# Reshaping a minibinder helix against a PPOX class enzyme

The surface this binder covered runs across helices, strands and loops, mixing hydrophobic patches with acidic and basic side chains. It belongs to a PPOX class putative F420-dependent enzyme from Actinomycetota. All structures and outcomes here were predicted by a model, not measured in an experiment.

The target, possibly one domain of the enzyme: MLPNLDDAARARAETRLRDEHEVWITTVRSDGQPQSSPVGFLWDGHSVLIVSQPGSRKVRNLRENPRVALHLEVDRAGDGGDGGILTLEGVATVDPDPIGEREAAAYADKYEEEMRSAELTPEALFADYSAVIRVRPTRVRAY

The starting 64-residue minibinder: MIFKANPGMTKEEKRREIEKIISDLKFLLRLLYDGPDDEENREGESRIYRAIQELQEMYREILR

Predicted complex (target, then binder):
Amino acid sequence: MLPNLDDAARARAETRLRDEHEVWITTVRSDGQPQSSPVGFLWDGHSVLIVSQPGSRKVRNLRENPRVALHLEVDRAGDGGDGGILTLEGVATVDPDPIGEREAAAYADKYEEEMRSAELTPEALFADYSAVIRVRPTRVRAY
Amino acid sequence: MIFKANPGMTKEEKRREIEKIISDLKFLLRLLYDGPDDEENREGESRIYRAIQELQEMYREILR
């Protein structure tokens, strides 16, 4: 559940987290330097699931500092009042276990078109992107 | 010139096709971002991002 939002704002934020395909994650190097990168993700109602290569910058950073920020792209195209600022602060865990079967299926369903266009099977993706990151939101801003 | 690609497409159809291409390029860019941390990969990332920006501008021009 997203903290610090009324029911209407929470519903809009959760809709964006379900439907949008890209979030930017900021992690912090051991020397304090923030680094941001775009990632695919899956929202399960409680946390943000991200898969990454085990040797990536974000995975190395998270082993020493679990604090992250996430933000979605500001969507100005929505005439129905949709979009705008959505930022999350949270605590990330690098799960020692591989992605579960149910989660892998849900992730593959979300990115089915992109994976097909890239001729990438779910098996090949998760073999390479085997680091499982789970972000628990602790603070949310949504406008 | 670009608007000659398919004279039978509506503005809405053109918009949806551009969205699909942008989504595919963003997916590839994310894969590159997760790859080796070196300066040579930054050029590939930059080129893909510039392509995304050009398509976003075309998208806005169609919608006006």

The binder's first helix made most of the contacts. Its F27 lay against target E114, M115, A118 and L120, its R30 paired with target E22, and its D34 paired with target K58. In the following loop, binder D37 reached target R57. Each candidate made replacements in the best design so far and was compared with it.

## R30F

R30F brought a large predicted loss. The binder's arginine had formed a salt bridge with target E22 while resting against P38 and V39. With phenylalanine, the model could not place the binder reliably. A ring offers packing but no charge, so losing the salt bridge was a plausible cause.

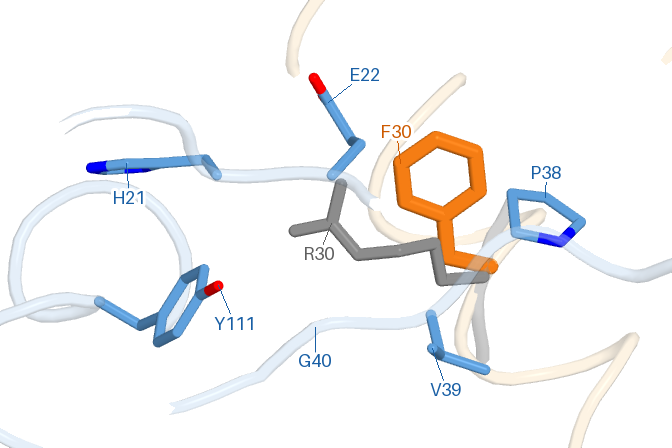
R30F, with the old side chain in gray, the new one in orange, and target residues including E22, P38 and V39 in blue. Each close-up shows one of several predicted models, with close polar atoms joined by dashes; some don't hold up in repeat predictions, and the text doesn't count them.

## F27K/Y33M

The calculation strongly disfavored F27K/Y33M. Binder F27 had covered a largely hydrophobic patch, and Y33 had leaned on target S37 and P38. No dependable binding arrangement emerged. Burying a lysine near target M115 and L120 would probably be costly, though either replacement could have contributed.

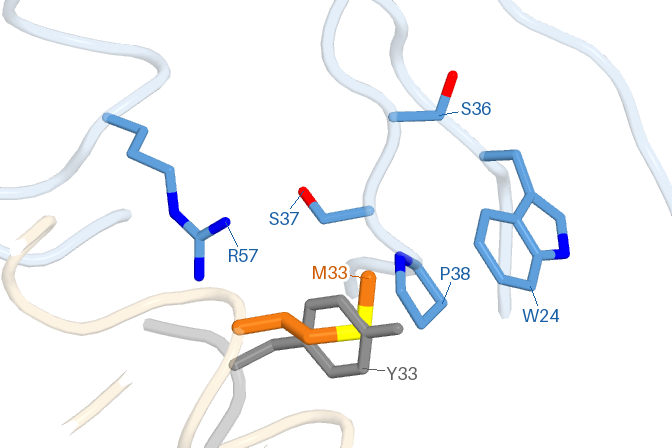
Y33M beside target W24, S37 and P38.

## D34A

Predicted affinity rose with D34A. Alanine gave up the salt bridge to target K58 but stayed against S52 and Y129, using its backbone to hydrogen-bond with S52 and Q53. Elsewhere, binder F27 reached target Y111, the binder's Y33 backbone bonded to K58, and binder K20 bonded to S117, while binder S23 lost its bond to E114.

A small side chain may have let the helix settle better. This candidate became the best design so far.

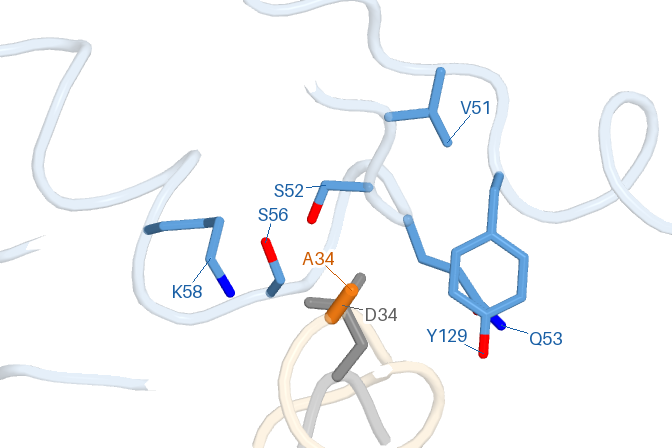
D34A among target S52, Q53, K58 and Y129.

## S23T/F27V

S23T/F27V came out behind in the prediction. Binder S23 had only grazed target E114, and threonine found no lasting contact. Valine at 27 kept E114 but lost target Y111, M115, A118 and L120. Its short reach was the likelier cause, although the pair was not separated.

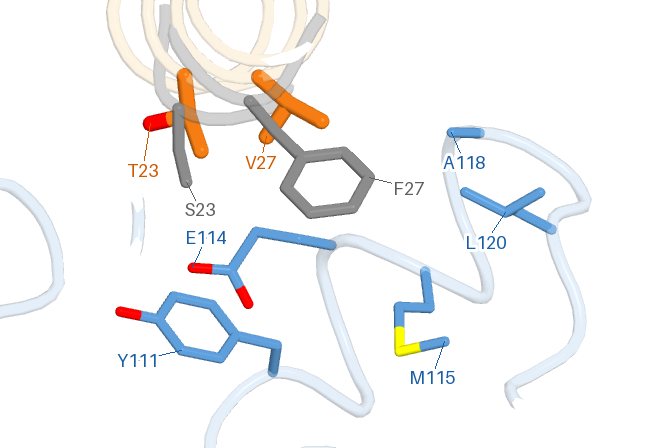
F27V and S23T with target Y111, E114, M115, A118 and L120.

## D24N/Y33G

Predicted affinity fell sharply with D24N/Y33G. Binder D24 had hydrogen-bonded to target S117, and Y33 had covered target S37 and P38. The candidate had no trustworthy placement. Glycine removes side-chain packing and tends to destabilize helices, making it the more natural suspect.

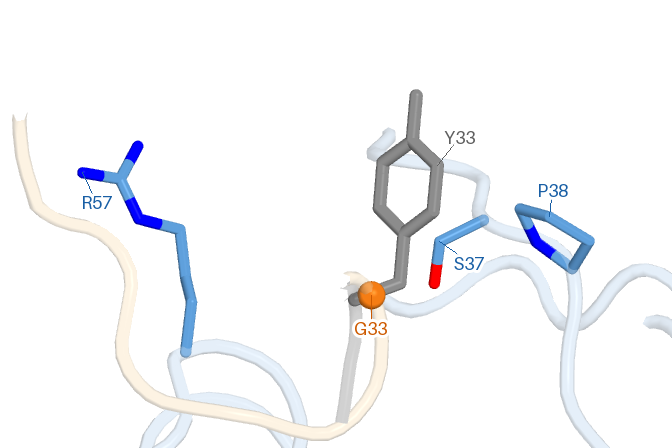
Y33G near target S37, P38 and R57.

## K20H/G35N

K20H/G35N was expected to reduce affinity greatly. Binder K20 had bonded to target S117, while G35, just past the helix, had brushed target Q53, G55, S56 and Y129. Histidine may have been too short, or asparagine awkward in the loop, but there was no reliable complex to tell these apart.

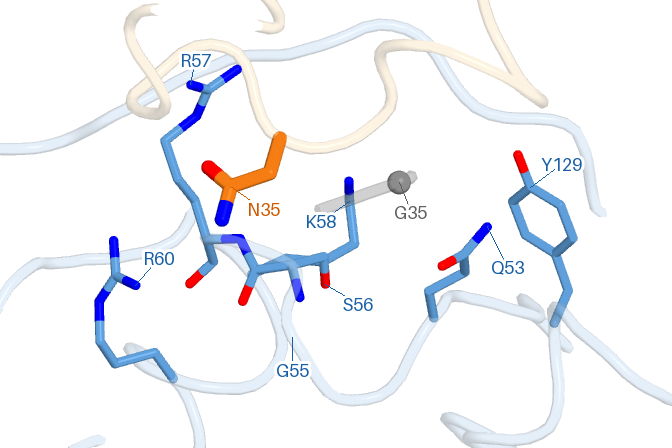
G35N, overlaid on the earlier design's pose, near target Q53, G55, S56 and Y129.

## L29I/D37E

L29I/D37E finished far behind in the prediction. Binder D37 had formed salt bridges with target R57 and R60 and a backbone hydrogen bond with G55. Glutamate kept only the packing against R57, and binder E45 also lost its bridge to that arginine. Isoleucine at 29 added just a glancing contact with target P38. The disrupted charge network could explain the loss, without showing which replacement caused it.

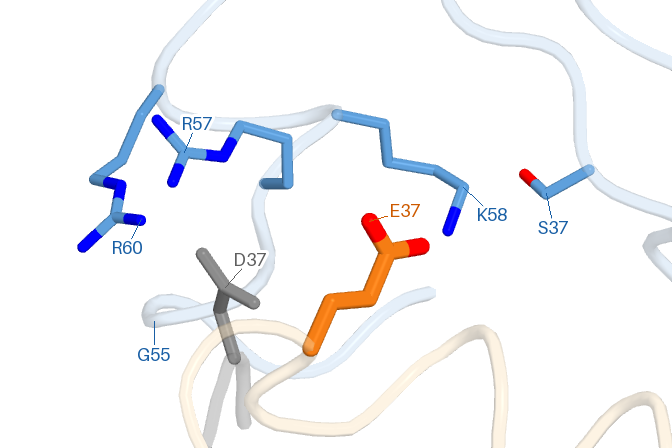
D37E with target G55, R57 and R60.

## Y33F/G35K

The calculation favored Y33F/G35K. Phenylalanine preserved the packing on target S37 and P38 and the backbone bond to K58, suggesting that tyrosine's hydroxyl was dispensable. Lysine lay against target Q53 and Y129, which glycine had only skimmed, and binder P36 met target G55.

The added packing may have outweighed the contacts lost between binder F27 and target A118, and between binder D37 and target G55 and R60. Both replacements were carried forward.

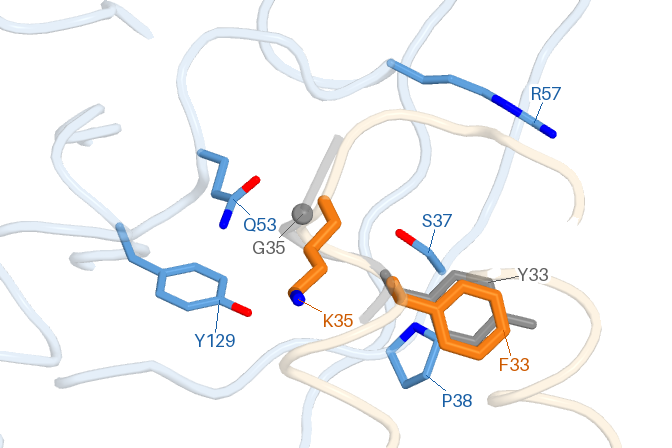
Y33F and G35K beside target S37, P38, Q53 and Y129.

## D37E

On its own, D37E left predicted affinity about the same. Both acids lay against target R57 and formed a salt bridge with it, so aspartate stayed. This did not prove L29I responsible for the earlier loss, because the binder's loop had since changed and had already given up target R60.

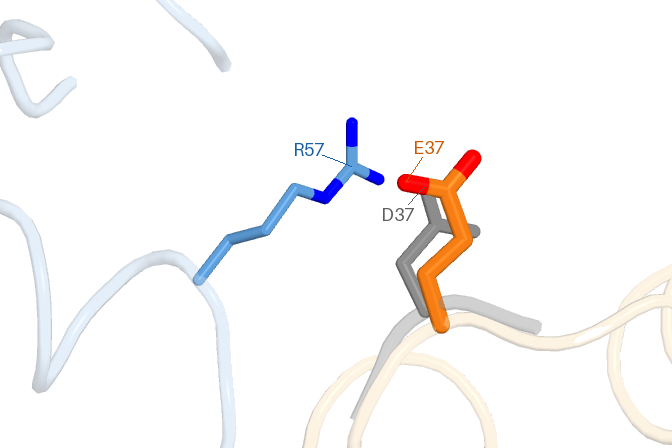
D37E next to target R57.

## K26Y

K26Y caused a steep drop in predicted affinity. Lysine and tyrosine at this helix position each made only faint contact with target E22, so the contacts did not explain the result.

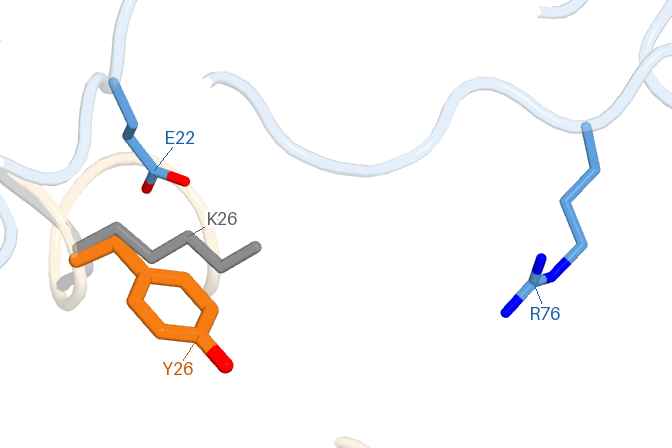
K26Y near target E22 and R76.

## D24N/L28K

D24N/L28K came out roughly level in the prediction and was not kept. Asparagine retained the hydrogen bond to target S117, lysine rested more fully on A118 than leucine had, and binder K20 met target E113. The bond at 24 apparently needed no negative charge.

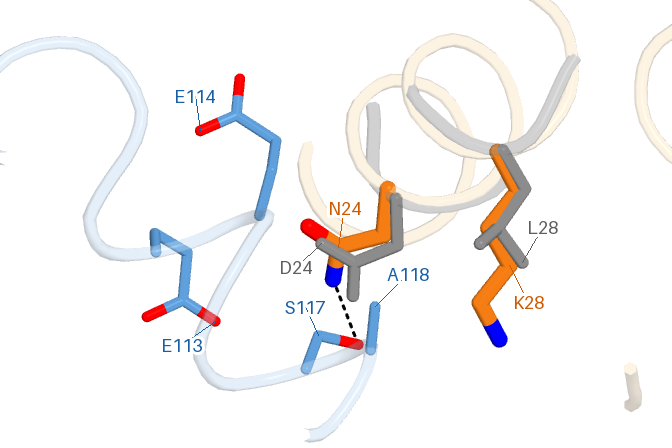
D24N and L28K with target E113, E114, S117 and A118.

## D24S/F33L

The calculation was essentially indifferent to D24S/F33L. Serine still bonded to target S117, and leucine kept P38 and the backbone bond to K58 while losing target S37. Binder F27 regained target A118, but binder D37 lost its packing on R57. A ring therefore seemed optional at 33. Neither replacement was adopted.

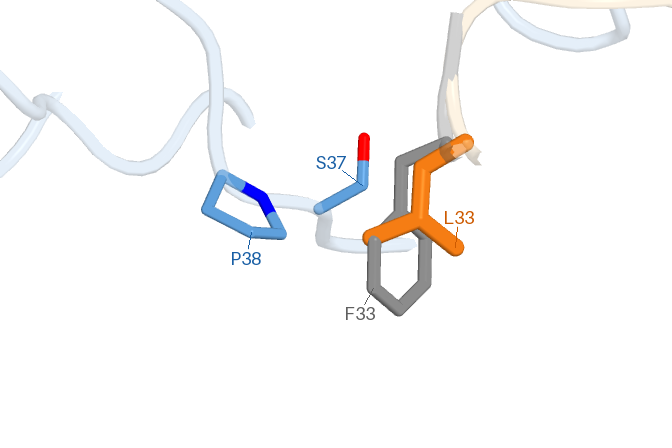
F33L beside target S37 and P38.

## R30I/F33G

A large predicted loss followed R30I/F33G. The pair removed the charge facing target E22 and the ring covering target S37 and P38, and the model found no convincing placement. Both binder positions had shared P38, so altering them together may have left that region poorly held.

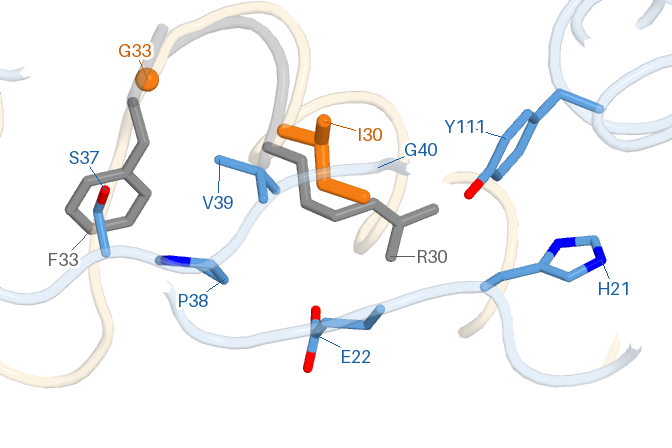
R30I and F33G, overlaid on the earlier design's pose, with target E22, S37, P38 and V39.

## D24A/L28E

Predicted affinity hardly moved with D24A/L28E, which was set aside. Alanine lost the hydrogen bond to target S117, while glutamate settled against A118. Binder K20 and L31 gained contacts with target E113 and L125, respectively. Either the bond mattered little or the new packing compensated.

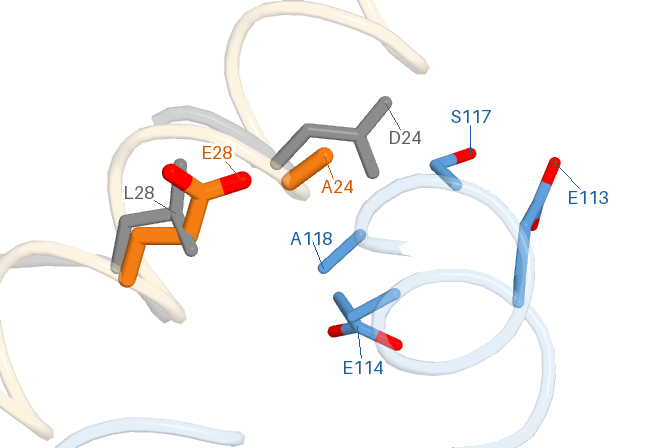
D24A and L28E near target E113, E114, S117 and A118.

## L28K/L29V

L28K/L29V was expected to enhance affinity, and both replacements were kept. Binder position 28 still only grazed target A118, and position 29 still had no persistent target contact, leaving the gain unexplained. L28K had made no clear difference alongside D24N, but neither it nor L29V was tested alone.

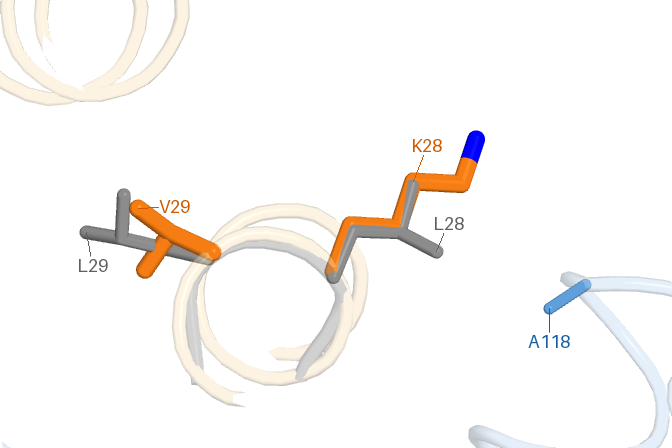
L28K and L29V with target A118.

## R30F/R64A

R30F/R64A was disfavored by the calculation. This time phenylalanine spread across target H21, E22, P38, V39 and G40, but without the salt bridge. Binder position 64, at the chain's end, had no stable target contact in either form.

Binder S23 and K26 gained contacts, but K20 lost target S117, F27 lost target L120, and D24 approached the like-charged target E113. As R30F alone had suggested, aromatic packing seemed a poor substitute for arginine.

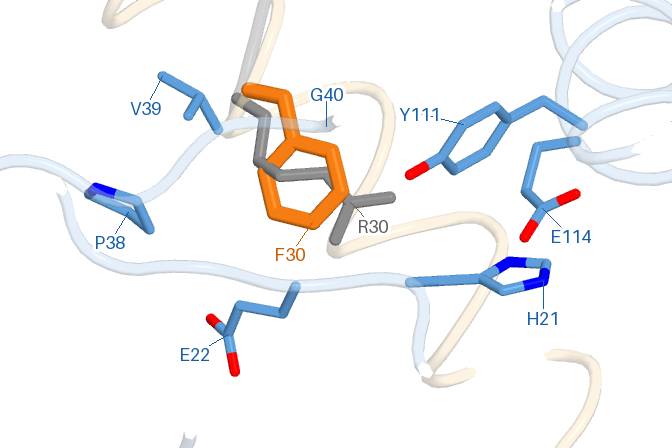
R30F among target H21, E22, P38, V39 and G40.

## L28K/L29V/Y33F/D34A/G35K together

The best design overall came from the L28K/L29V candidate and stood far ahead of the start in the prediction, with a confidently modelled interface.

Its sequence: MIFKANPGMTKEEKRREIEKIISDLKFKVRLLFAKPDDEENREGESRIYRAIQELQEMYREILR

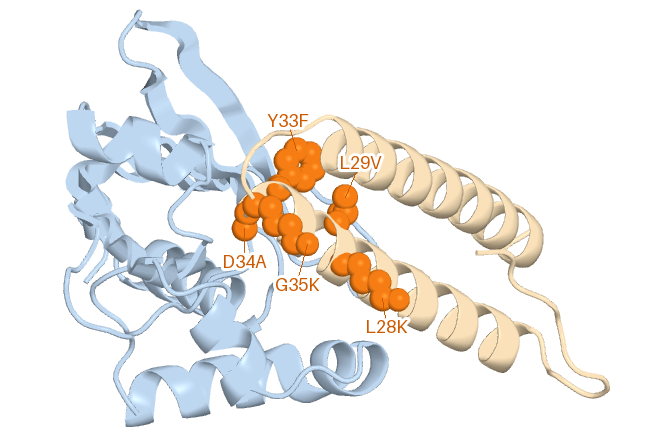
The final complex, with the target in pale blue, the binder in pale orange, and side chains that differ from the start as orange spheres.

## What this target wants from a binder

The predictions favored a large hydrophobic side chain at binder position 27, covering target Y111, M115, A118 and L120, and arginine at 30, combining packing with a salt bridge to target E22. Position 33 suited a sizeable hydrophobic group against target P38, whether phenylalanine or leucine.

Around the helix's end, they favored alanine at 34, with backbone bonds to target S52 and Q53. The best design also placed lysine at 35 against target Q53 and Y129, and either acid at 37 could pair with target R57. Binder positions 24 and 28 tolerated varied chemistry.

The predictions argued against hydrophobic replacements for binder R30 and against tyrosine in place of K26, which bridged to target E73 in the final model. They also disfavored candidates with valine or lysine at 27 or glycine at 33, as well as K20H/G35N and L29I/D37E, although all that evidence came from paired replacements.